# Editing a minibinder against ribosomal protein eL22

The target is large ribosomal subunit protein eL22.

Target sequence: MAPVKKLVAKGGKKKKQVLKFTLDCTHPVEDRIMDEANSEQFLQERIKVNGKARNLGGGAVTIERSKSKITVTSEVPFSKRYLKYLTKKYLKKNNLHDWLRVVANSKESYELRYFQINQDEEEEEDED

Starting binder sequence: SEREERQLFLLDKSARVARYNLIEAFGISPETADRYMQKAYEVANDPEKYAEALLEVLEAVKNDPSLPGVDKKLMQKFIKIFRRRLKKILAQ

Predicted complex (target, then binder):
Amino acid sequence: MAPVKKLVAKGGKKKKQVLKFTLDCTHPVEDRIMDEANSEQFLQERIKVNGKARNLGGGAVTIERSKSKITVTSEVPFSKRYLKYLTKKYLKKNNLHDWLRVVANSKESYELRYFQINQDEEEEEDED
Amino acid sequence: SEREERQLFLLDKSARVARYNLIEAFGISPETADRYMQKAYEVANDPEKYAEALLEVLEAVKNDPSLPGVDKKLMQKFIKIFRRRLKKILAQ
């Protein structure tokens, strides 16, 4: 009987997919504008799984830091856009949002790039 | 003072962005960009002088006849944005 667990056998979900997204912080870290350990801690504190923060879903989400890159690996739903959202909140908290942009460099990764006058829109964030 | 230290810290970040744009947006070699940036670093202990020097570096690059490939209209736009952001730093 059911010797293999099919994607529809239990709520119709594929539970074996592991989602992996990378944030490349090389530029700001090399220039000492940003501390990747501080950024990793921010993500650990803010990522919510089932409405609960700080525990990373009891291990369902892991965060690794290697050479100015932060990799989020998730066994539960976690969107690339959610990583961008959290990254933008980090930049604003640290007064870096005027100077750094979160730019997609692949389907599974972002990089932090400096504001570049010939590519980026002027900010139109918060009013006073 | 603590206020000046915060201003200088933010101006150092602004200097990194200026250098980045000289290279990536305006096509200037890293060596040439660093030569220009040295003028700002020489006064990097005084927030008002540092900010003015950063703007003077951008103006000097814009007006350097040995750099004819620099987009002057784009540089003028960058200087306008940069001046506004530096004023915010000095005003805090």

All structures and binding outcomes here are computational predictions, and none has been measured.

## Helix 4, near target I117 and D98

What does F78->Y do to the binder, whose F78 rests against target F115 and I117? Predicted affinity falls sharply from that of the starting design. The variant has no reliable modelled complex, but the added hydroxyl is plausibly costly to bury between nonpolar side chains.

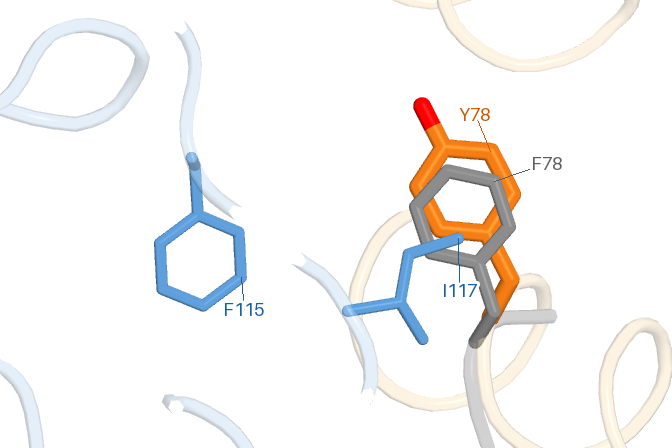
F78->Y beside target F115 and I117, with the old side chain in gray, the new one in orange and target residues in blue. Only one of the repeated predictions is pictured each time, with dashes for its possible hydrogen bonds; the description keeps to bonds found in a majority of the models.

Binder K88 forms a salt bridge with target D98, so what follows from K88->I? Predicted affinity is essentially unchanged, and the edit is set aside. Isoleucine makes no lasting contact with the target, which suggests that the salt bridge contributes little.

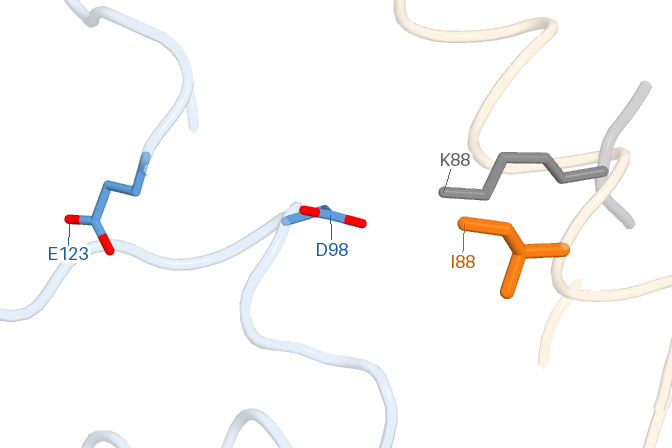
K88->I with target D98 and E123.

## Along target Y114 to N118

What happens when Y20->L and K77->N come together? Binder Y20 lies against target Y114 and Q116 and hydrogen bonds to the latter, while binder K77 touches target I117. Predicted affinity holds level, and neither edit is kept.

L20 retains only the Y114 contact, and N77 just grazes I117. Elsewhere, binder F9 meets target I33 and binder K88 pairs with target E125, while binder K13 leaves target L96. These gains and losses may cancel.

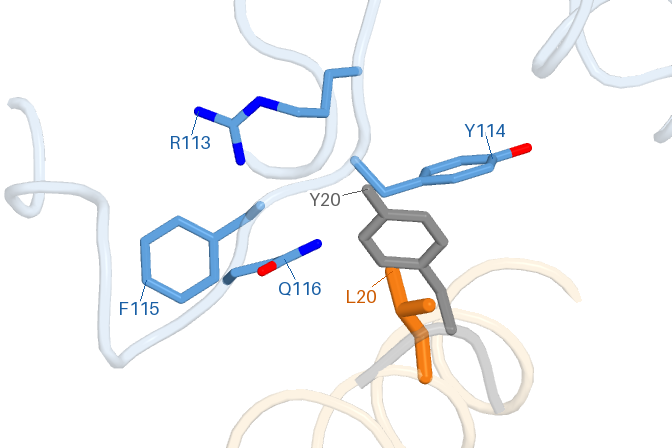
Y20->L with target R113, Y114, F115 and Q116.

Binder A25 sits against target N118. How does A25->H fare? It brings a large decrease in predicted affinity, and the binder can no longer be placed on the target with confidence. A rigid ring may be hard to accommodate where only a methyl group sits.

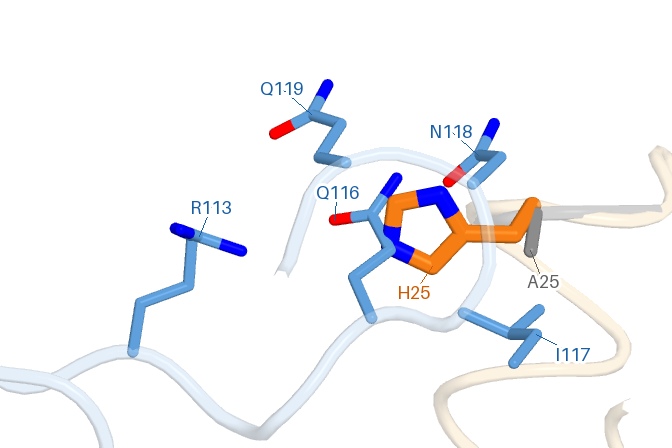
A25->H laid onto the earlier design's pose, with target R113, Q116, I117, N118 and Q119.

What about N21->D, where the binder's asparagine hydrogen bonds to the backbone of target F115 and I117? Predicted affinity drops steeply, and no dependable binding arrangement emerges. Asparagine's amide can both donate and accept hydrogen bonds. Aspartate has nearly the same shape but only accepts, so it probably leaves a negative charge facing a backbone carbonyl.

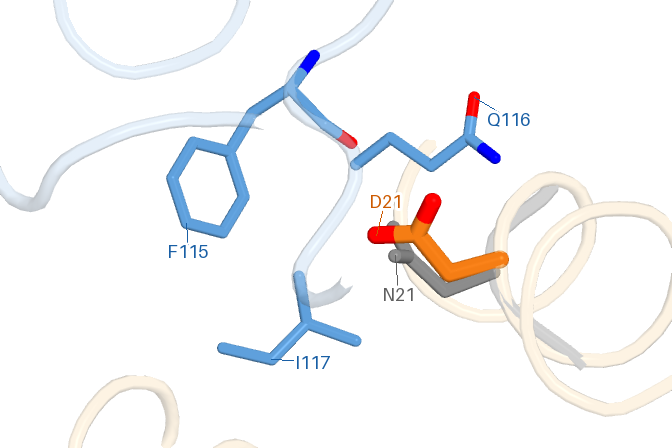
N21->D laid onto the earlier design's pose, with target F115, Q116 and I117.

Back at the binder alanine that touches target N118, what does A25->Q do? Predicted affinity stays about the same, so alanine remains. Glutamine reaches target Q116 and I117 as well as N118, without evident benefit. Since this larger but flexible residue fits, histidine's problem may lie in its shape more than its size.

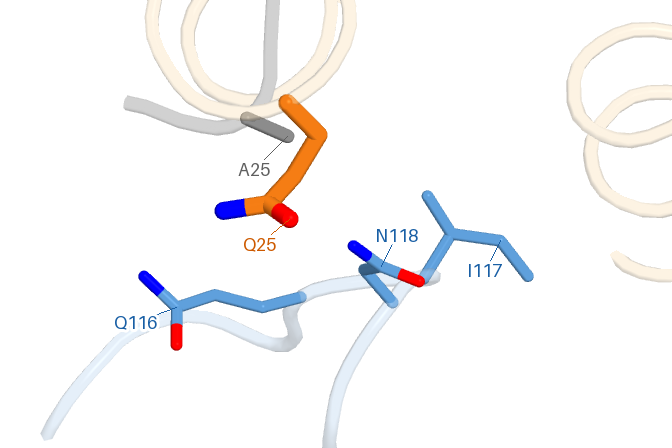
A25->Q with target Q116, I117 and N118.

## Target W99 and the F115 loop

Binder F82 leans on target W99. Does F82->M make a difference? There is no real shift in predicted affinity, and F82 stays. Methionine touches the same tryptophan, suggesting that nonpolar bulk is enough here without an aromatic ring.

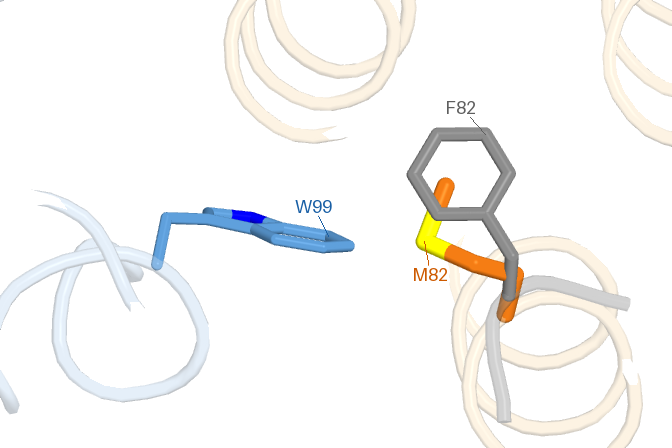
F82->M beside target W99.

How does the binder respond to N21->L, at the asparagine that bonds to the backbone of target F115 and I117? Predicted affinity decreases greatly, leaving no trustworthy model of the complex. Leucine is similar in size, but its side chain cannot hydrogen bond. Together with the aspartate variant, this points to a need for the neutral amide.

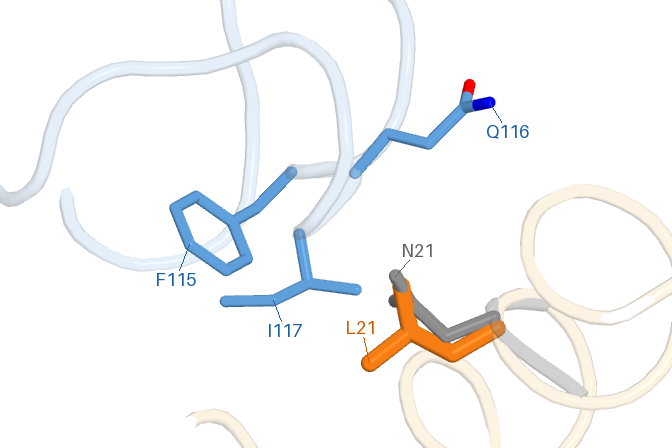
N21->L laid onto the earlier design's pose, with target F115, Q116 and I117.

Binder S14 also lies against target W99, so what comes of S14->A? Predicted affinity increases, and this variant replaces the start as the best design so far. Alanine keeps the W99 contact, and binder R85 now also touches target F115. Removing the hydroxyl probably gives the tryptophan a more compatible neighbor, and alanine's preference for helices may steady helix 1.

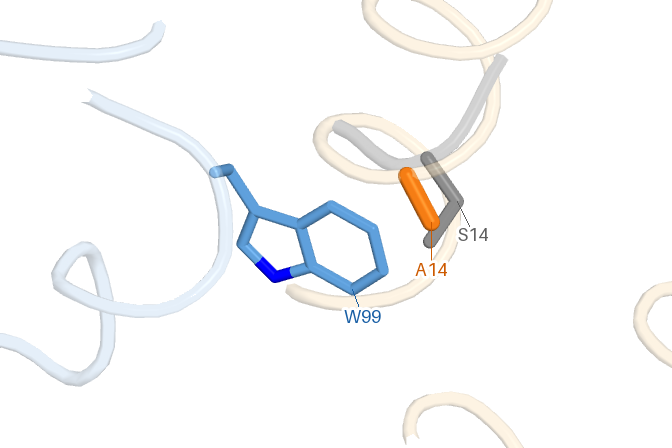
S14->A beside target W99.

With A14 in place, what is the effect of F78->L on the binder ring that meets target F115 and I117? Predicted affinity hardly moves, and the edit is not carried into the next variant. Leucine touches only I117, and binder K77 loses its own contact with that residue. The ring seems dispensable, which supports the hydroxyl as the source of tyrosine's trouble.

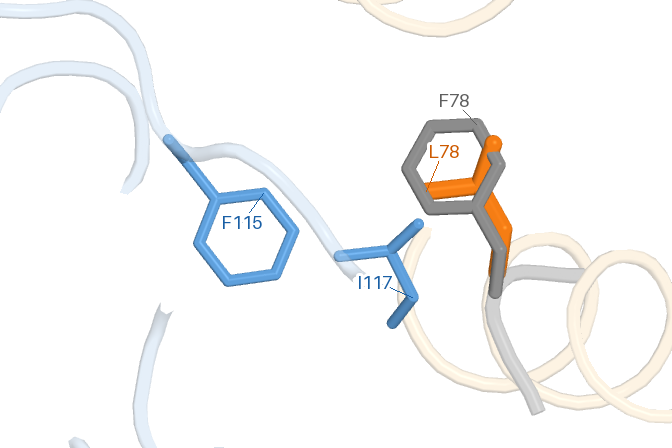
F78->L with target F115 and I117.

## Helix 1, from target D31 to Q116

Binder D12 has no consistent contact with the target. Does D12->Y matter? It does: predicted affinity rises, and Y12 joins A14 in the best design so far.

The tyrosine hydrogen bonds to the backbone of target D31 and lies against target I33. Binder R16 gains a salt bridge with D31, binder K13 bonds to the backbone of target N94, and the backbone of binder E24 bonds to target Q116. Tyrosine's reach likely extends the interface, and removing a negative charge near D31 may also help.

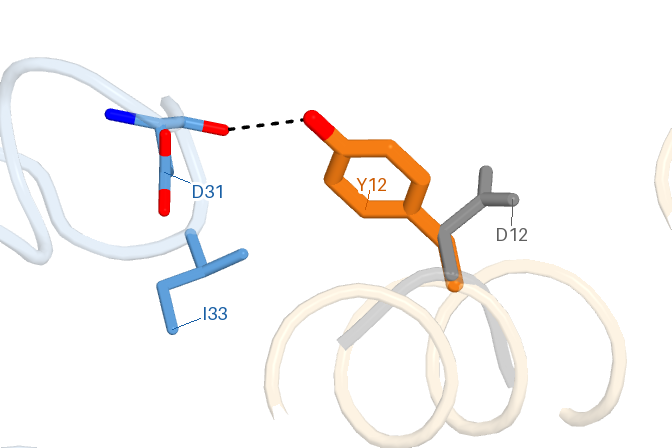
D12->Y with target D31 and I33.

What does R16->K change, given that binder R16 both touches target D31 and forms a salt bridge with it? Predicted affinity is much the same, and arginine is retained. Lysine stays against D31 without the salt bridge, so this charge pair also appears to be worth little.

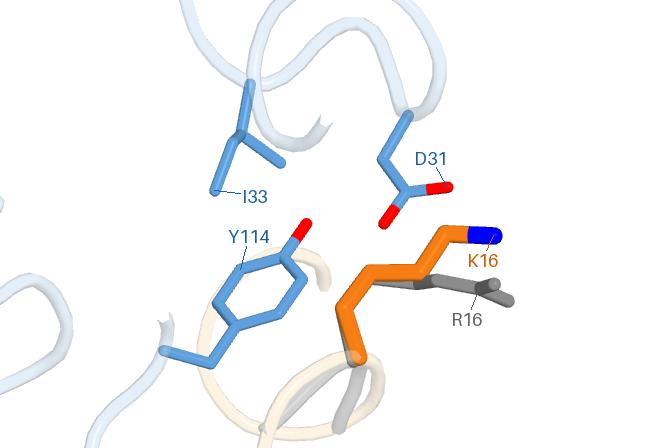
R16->K with target D31, I33 and Y114.

Binder E24 hydrogen bonds through its backbone to target Q116. Where does E24->D lead? Predicted affinity decreases, so the edit is dropped. Aspartate makes a hydrogen bond to Q116, but binder Y20 loses both its bond and its packing there. Since the earlier L20 variant gives those up at no net cost, they may not be the whole explanation. Aspartate's poorer fit in helices could contribute.

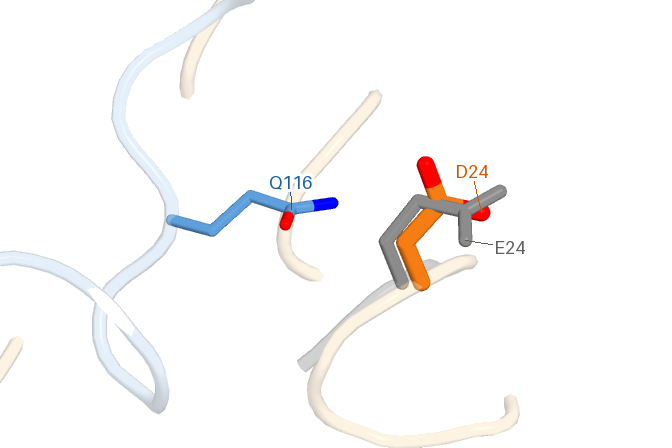
E24->D beside target Q116.

## Helix 4 and the patch around target W99

How do L74->K and F78->L behave as a pair? Binder L74 contacts target I117 and N118, and binder F78 contacts target F115 and I117. The variant is about even with the best design so far in predicted affinity and does not replace it.

K74 keeps both neighbors, L78 keeps I117, and binder I81 picks up F115. Lysine's hydrocarbon stem can probably stand in for leucine, while I81 may cover for the missing ring.

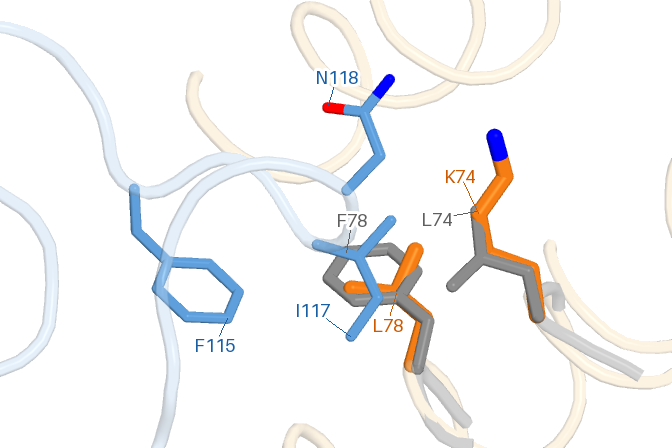
L74->K and F78->L with target F115, I117 and N118.

What results from combining K77->P and R85->K? Binder K77 touches target I117. Binder R85 lies against target D98 and W99, hydrogen bonds to the D98 backbone, and sits near the like charge of target R101. Predicted affinity decreases by a wide margin, and both edits are discarded.

P77 has no stable target contact. K85 still touches D98 and W99, adds target E122 and forms salt bridges with both acids, but loses the backbone bond. Binder R16 also gains a contact with target Y114. Proline likely disrupts helix 4, though the lost bond could matter too, and this variant cannot separate the two.

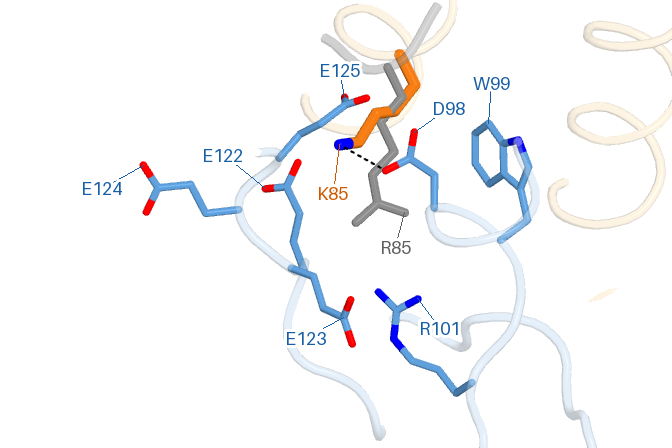
R85->K with target D98, W99, R101 and E122 to E125.

And K13->V together with F78->L? Binder K13 touches target I33 and L96 and bonds to the backbone of target N94, while binder F78 rests on target F115 and I117. Predicted affinity increases, and both edits are kept.

V13 gives up the hydrogen bond but contacts target W99 along with I33 and L96, and L78 holds on to I117. Binder F9 and R16 gain contacts with I33, and binder I81 with F115, while binder Y20 and E24 lose their hydrogen bonds to target Q116. Because F78->L alone is neutral in an earlier variant, valine's fit to this nonpolar patch is the likelier cause, although K13->V is never tested by itself.

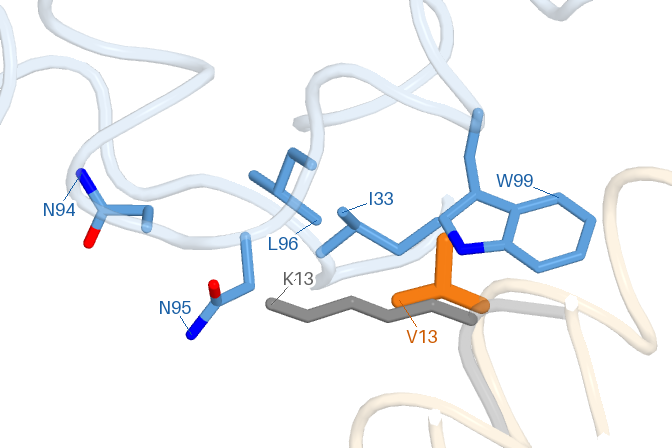
K13->V with target I33, N94, N95, L96 and W99.

## What eL22 wants from a binder

The best design overall carries D12->Y, K13->V, S14->A and F78->L. Its interface is modelled with confidence, and its predicted affinity is far higher than that of the start.

Final binder sequence: SEREERQLFLLYVAARVARYNLIEAFGISPETADRYMQKAYEVANDPEKYAEALLEVLEAVKNDPSLPGVDKKLMQKLIKIFRRRLKKILAQ

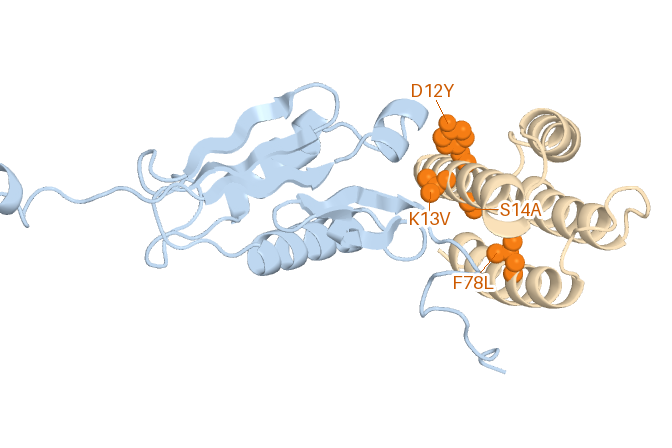
The whole final complex, with the target in pale blue, the binder in pale orange and the side chains that differ from the start as orange spheres.

The predictions favor nonpolar cover for target I33, L96 and W99. Compact side chains at binder positions 13, 14 and 17 supply it from helix 1, while phenylalanine or methionine at 82 meets W99 from helix 4. Tyrosine at binder position 12 extends this surface and bonds to the backbone of target D31.

At target F115 and I117, they favor asparagine at binder position 21 for its backbone hydrogen bonds, with leucine or phenylalanine at 78. Glutamate is preferred to aspartate at 24, and arginine is the cautious choice at 85. The salt bridges from binder positions 16 and 88 appear optional.

The binder choices that the predictions argue against are aspartate or leucine at 21, histidine at 25, tyrosine at 78 and, probably, proline within helix 4.